# Side-chain requirements of a minibinder against a Vibrionaceae minor tail protein

An exposed patch of β-strands and loops poses a mixed chemical problem: a partner must cover its nonpolar side chains while accommodating charged groups that are otherwise well solvated. The site considered here, on a minor tail protein from Vibrionaceae, sets valines, leucines and a tyrosine among arginine, lysine and glutamate. The binder is a helical protein of 86 residues.

Target sequence, possibly a single domain: MTLPVFPPTIRLVMGYEEEVDLGVERTNMDGGIAKQRPKYSLPIVVRKAKVVAVSFADKTAFDRWYIDDLKGAAWFTYQDPLRAGGTVTARFKNPSLTWTMVAGQLWESNVEIESIGGL

Starting binder sequence: SEYESSQDLKKLILILYDLEEAANGDKKKFKRVHKKILKQMKKMAKKRGSKKMMKYARKLAKYKGSFSNKFKILRIIKAFIRVANQ

Every binding outcome derives from a computed assessment of a predicted structure, and nothing is measured. Each trial modifies the current lead, meaning the best design so far, and is compared with it.

## 1. I13Y

The replacement I13Y, in binder helix 1, is predicted to boost binding greatly. The starting design cannot be placed reliably on the target, whereas the variant adopts a defined position with Y13 against target V102 and L106. The broad aromatic ring plausibly covers this nonpolar patch better than isoleucine can. The variant becomes the current lead.

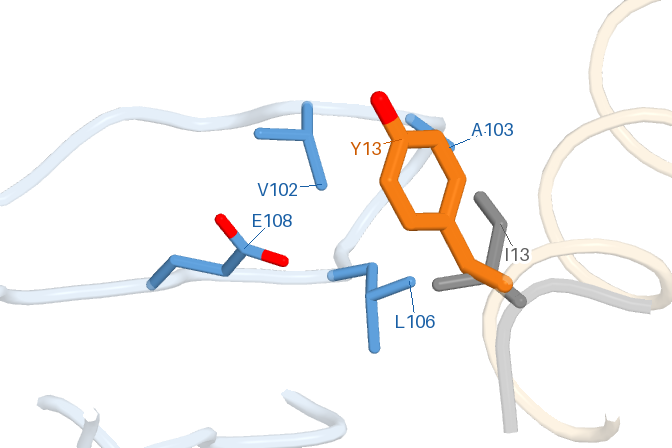
I13Y is shown with the old side chain in gray, the new one in orange, and target V102, A103, L106 and E108 in blue. Dashes in these pictures mark polar contacts in a single prediction; the text goes by what most predictions agree on, which may be fewer bonds.

## 2. S6Q

Near the start of the same helix, S6Q brings a predicted boost in binding and is carried forward. Both serine and glutamine hydrogen-bond to the backbone of target G104, so the contacts alone do not explain the gain. The longer glutamine may reach this loop with better geometry.

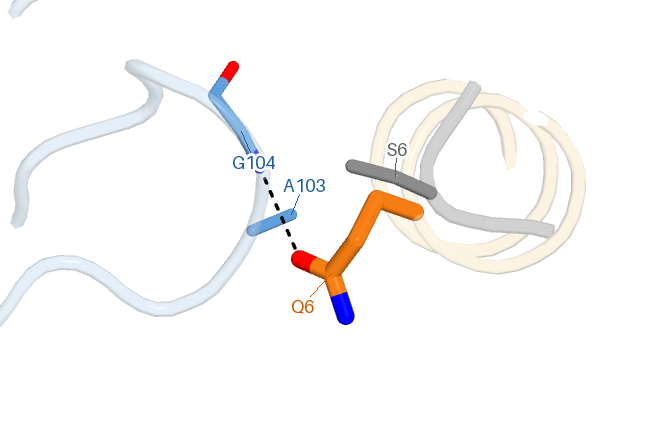
S6Q appears beside target A103 and G104.

## 3. E20Y

Predicted binding is essentially unchanged by E20Y in helix 1. The glutamate lies against target V13, forms a salt bridge with target K50 and has a backbone hydrogen bond to target Y16. Tyrosine instead rests on V13 and K50, apparently exchanging polar interactions for packing of similar value. The current lead keeps E20.

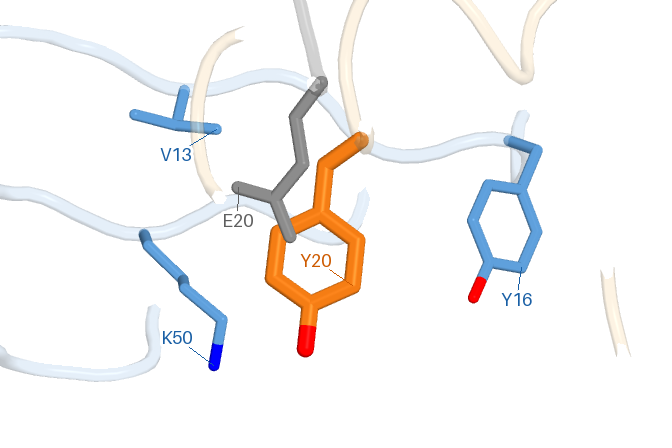
E20Y is drawn with target V13, Y16 and K50.

## 4. Q6F

Q6F is predicted to diminish binding sharply and is not retained. Phenylalanine has no side-chain group that can reproduce glutamine's hydrogen bond to the target G104 backbone. That loss is a likely cause, although the variant yields no dependable bound arrangement to inspect.

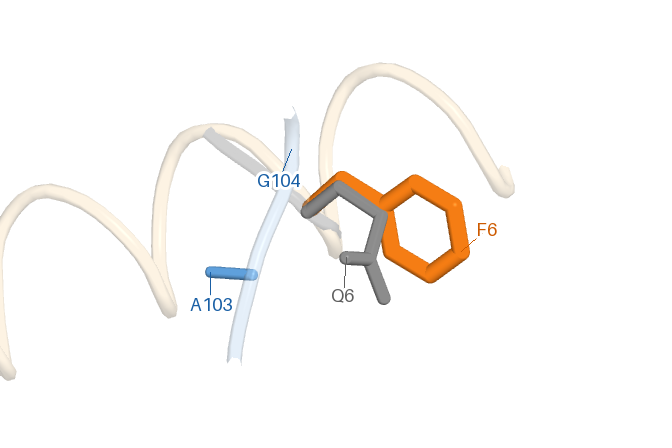
Q6F is laid onto the earlier design's pose, near target A103 and G104.

## 5. Q6F and L9Y

Pairing Q6F with L9Y also greatly diminishes predicted binding. In the current lead, Q6 bonds to target G104 while L9, a helical turn away, touches target A103. The variant's placement is again uncertain, so the tyrosine does not rescue Q6F, and its own effect remains unknown. Neither replacement is kept.

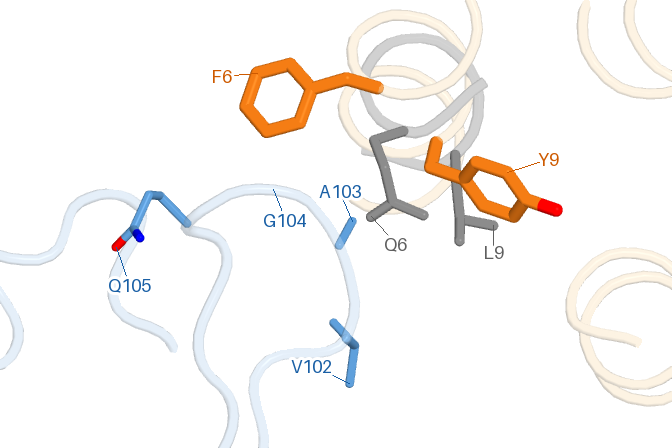
Q6F and L9Y are superimposed on the earlier design's pose, with target V102, A103, G104 and Q105.

## 6. D18A

With D18A in helix 1, binding is predicted to diminish severely. Aspartate forms a salt bridge with target R11, which the methyl group of alanine cannot do, and no reliable complex emerges. This charge pair probably helps to position the helix, and D18 stays.

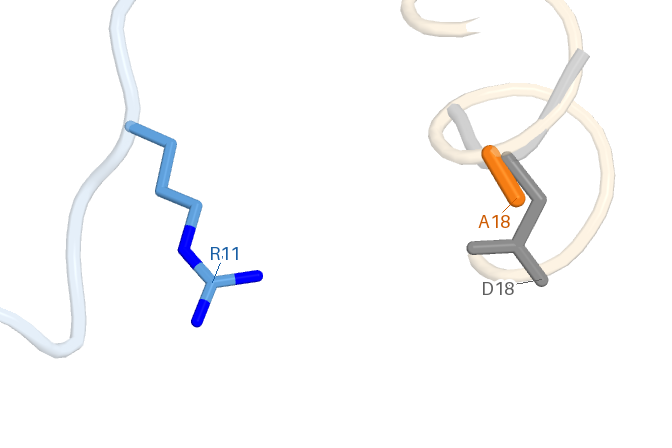
D18A is shown with target R11.

## 7. Q6Y, L14Q and F71W

Together, Q6Y, L14Q and F71W are predicted to diminish binding greatly, and the binder sits differently on the target. Binder position 6 leaves target G104 to lie against target V13, K50, V52, L106 and E108, hydrogen-bonding to the last. Binder L14 only grazes target R11, V54 and L106, whereas Q14 meets target V102. In helix 4, F71 contacts target Y16, but W71 finds no lasting partner.

The extensive contacts of binder Y6 thus belong to a less favorable arrangement overall. No single replacement can be blamed, and all are dropped.

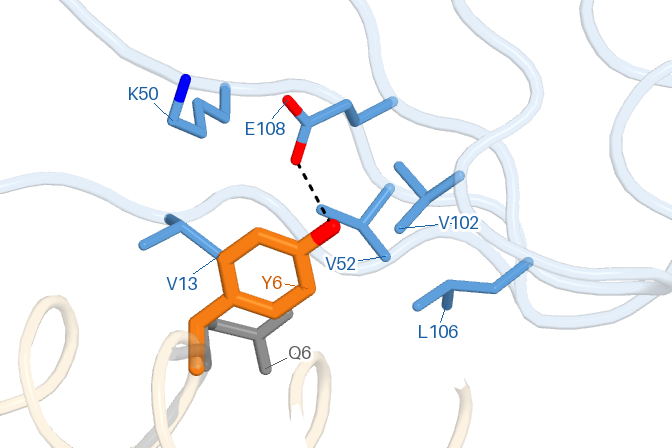
Q6Y is shown with the old binder laid onto the new pose, among target V13, K50, V52, V102, L106 and E108.

## 8. E21Y

The helix 1 replacement E21Y is predicted to diminish binding. Glutamate pairs with target R11, whereas tyrosine leans on target P81 and hydrogen-bonds to its backbone. Binder A23 also loses contact with target Y16. The new interactions seem insufficient to repay these losses, and E21 remains.

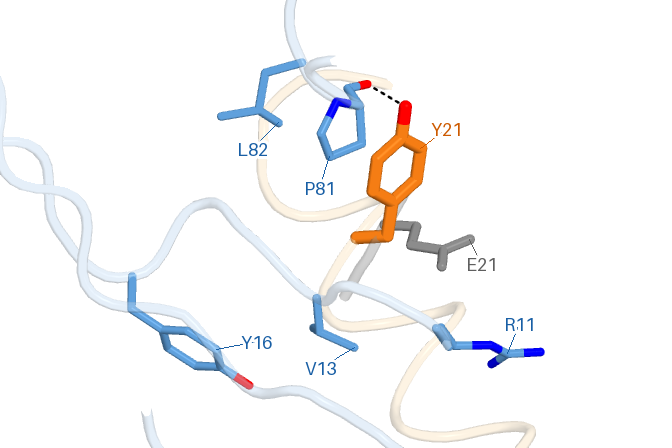
E21Y appears with target R11, V13, Y16, P81 and L82.

## 9. N24K

Computed binding diminishes steeply with N24K, late in helix 1. Asparagine nestles against target Y16 and L82, but the lysine variant has no well-defined position on the target. A long, charged side chain may be hard to accommodate beside these largely nonpolar groups. The current lead stands.

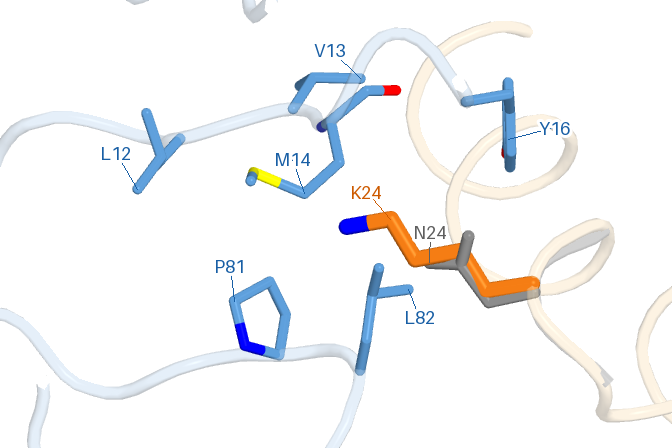
N24K is overlaid on the earlier design's pose, with target residues including M14, Y16, P81 and L82.

## 10. D18I

D18I is expected to diminish binding greatly and is discarded. As with alanine, the salt bridge to target R11 becomes impossible and the complex cannot be modelled with confidence. Since small and bulky nonpolar residues fare alike, the missing carboxylate is a likelier explanation than size.

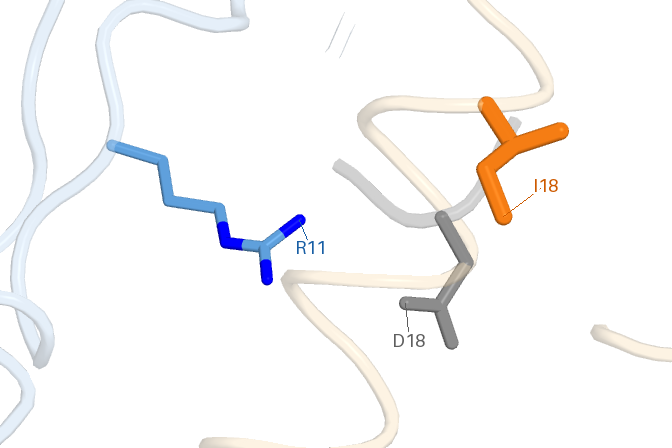
D18I is drawn beside target R11.

## 11. S5H and N85K

Combining S5H in helix 1 with N85K in helix 4 is predicted to boost binding. Neither residue at binder position 5 engages the target consistently, nor does N85, but K85 hydrogen-bonds to the backbone of target V102. Elsewhere, binder N24 gains a hydrogen bond to target R47, and binder L9 parts from target A103. Lysine's reach offers a plausible explanation, though its contribution is not isolated. Both replacements enter the current lead.

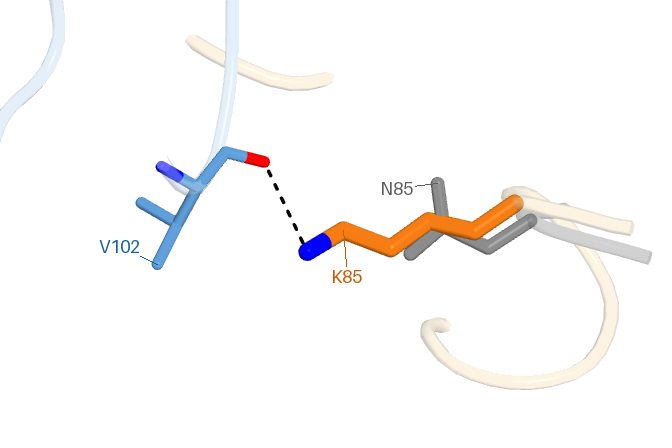
N85K is shown with target V102.

## 12. E21W

Introducing E21W diminishes predicted binding. The indole settles against target P81 and L82 at the expense of the salt bridge to target R11. Binder K10 gains contact with target V54, while binder N24 loses its bond to target R47. Tyrosine and tryptophan both fall short here, suggesting that charge pairing is worth more than aromatic packing. E21 is kept.

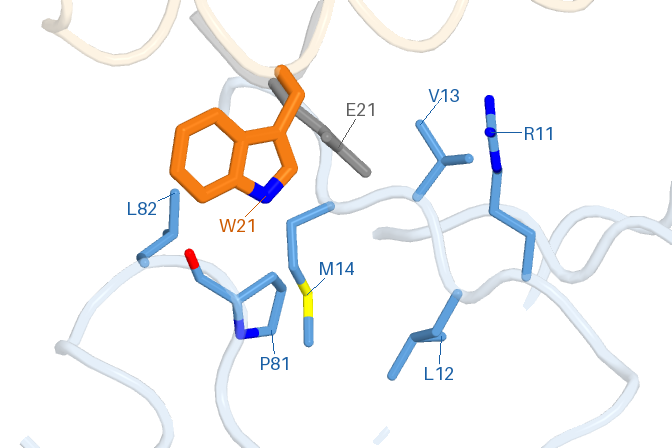
E21W appears among target R11, L12, V13, M14, P81 and L82.

## 13. E20Y

Applied to the updated current lead, E20Y again leaves predicted binding about level. Ring contacts with target V13 and K50 take the place of the K50 salt bridge, and binder N24 releases target R47. Gains and losses appear to cancel, and the replacement is not adopted.

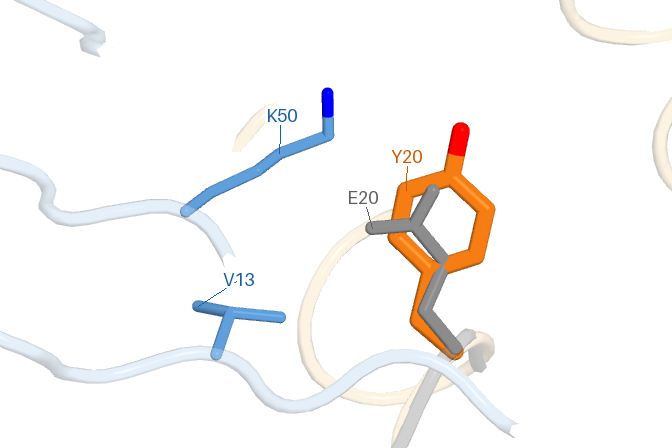
E20Y is shown next to target V13 and K50.

## 14. N24S and L74Y

Little change in binding is predicted for N24S with L74Y. Binder N24 hydrogen-bonds to target R47 and the target M14 backbone, and touches target Y16 and L82. Serine retains only the L82 contact, adding a hydrogen bond between its own backbone and that of target G15. In helix 4, Y74 preserves leucine's contact with target Y16 and adds a hydrogen bond to target K50.

Binder E20 also gains packing against target V13 and Y16, and binder K70 a backbone hydrogen bond to that tyrosine. These changes may offset one another, and neither replacement is carried forward.

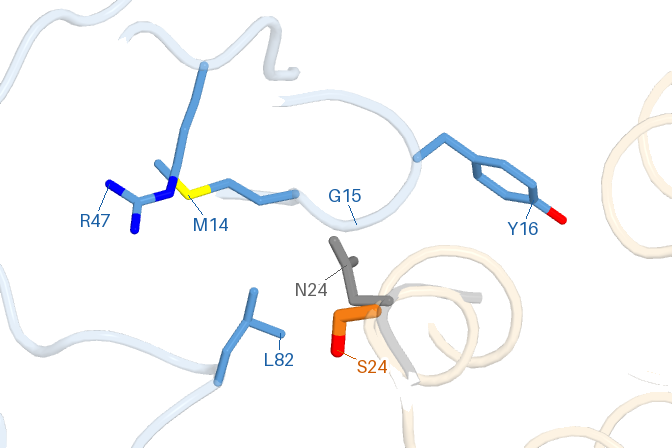
N24S is drawn with target M14, G15, Y16, R47 and L82.

## 15. K11E, E20Y and A23M

The helix 1 replacements K11E, E20Y and A23M jointly boost predicted binding and pass into the current lead. Binder position 11 has no persistent target contact before or after. Y20 trades the salt bridge for packing against target Y16 and K50, and M23 presents a larger side chain than alanine to the same Y16. Binder N24 gains contact with target G15 but loses target Y16 and R47, and binder F71 also leaves Y16.

Because E20Y alone is neutral, the gain probably requires at least one accompanying replacement. Joint coverage of target Y16 by tyrosine and methionine is plausible, but an indirect effect of the charge reversal cannot be excluded.

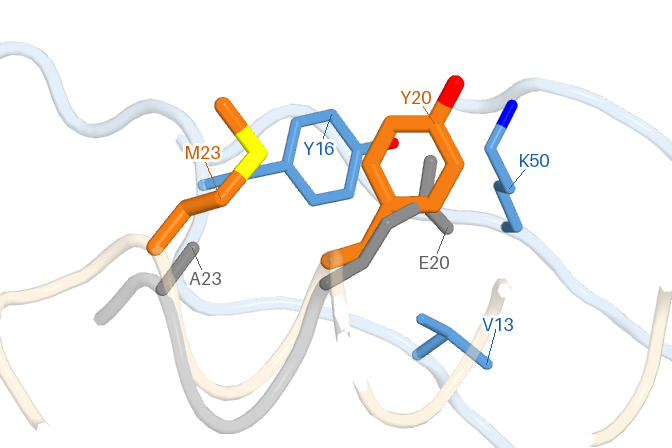
E20Y and A23M appear with target V13, Y16 and K50.

## 16. Y17I and D18Q

Binding is predicted to diminish drastically when Y17I accompanies D18Q in helix 1. Binder Y17 spans target V13, K50, V52 and E108 and hydrogen-bonds to E108, while D18 pairs with target R11. Isoleucine lacks the ring and hydroxyl, glutamine lacks the charge, and the variant has no trustworthy placement. Earlier results at position 18 suggest that losing the charge could suffice, leaving the cost of Y17I unresolved. Both are rejected.

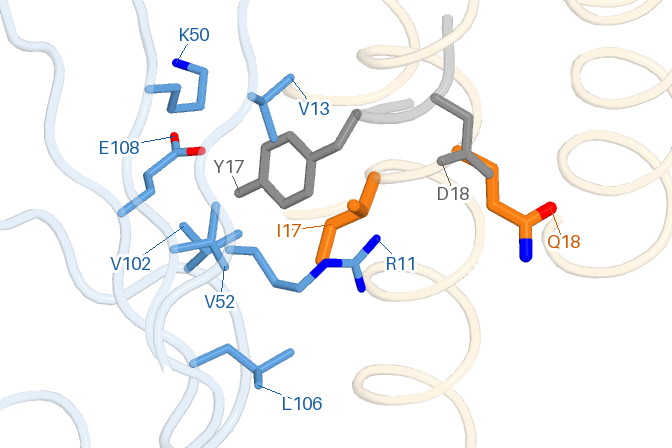
Y17I and D18Q are shown with target residues including R11, V13, K50, V52 and E108.

## The resulting design and its interface

The best design overall comes from trial 15 and carries S5H, S6Q, K11E, I13Y, E20Y, A23M and N85K. Its interface is modelled with confidence, and its predicted binding far exceeds that of the start.

Final binder sequence: SEYEHQQDLKELYLILYDLYEAMNGDKKKFKRVHKKILKQMKKMAKKRGSKKMMKYARKLAKYKGSFSNKFKILRIIKAFIRVAKQ

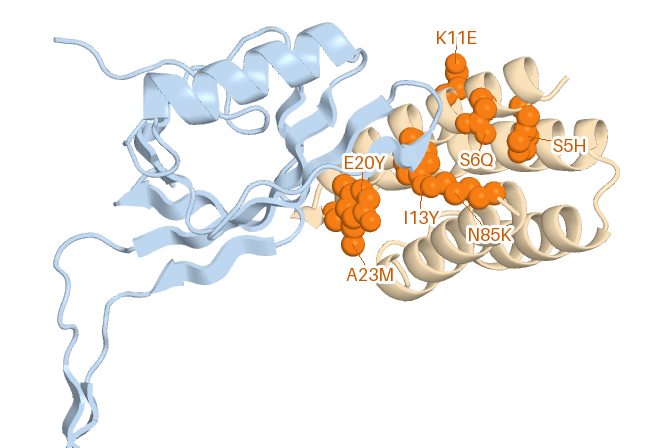
The whole final complex shows the target in pale blue and the binder in pale orange, with side chains that differ from the start as orange spheres.

The predictions favor an interface carried mainly by binder helix 1. Tyrosine at position 13 covers target V102 and L106, tyrosine at 17 lies across the neighboring strand surface, and acidic residues at 18 and 21 pair with target R11. Glutamine at 6 bonds to the target backbone, as do lysines at 10 and 85, while leucine at 9 meets target A103. Tyrosine at 20 and methionine at 23 cover target Y16, although their advantage is seen only together with K11E. Position 24 appears to suit a compact polar residue.

The same predictions argue against removing the negative charge at binder position 18, placing aromatic residues at 6 or 21, or introducing lysine at 24. They favor nonpolar coverage of this target where it leaves the salt bridges to target R11 and the hydrogen bond to target G104 intact.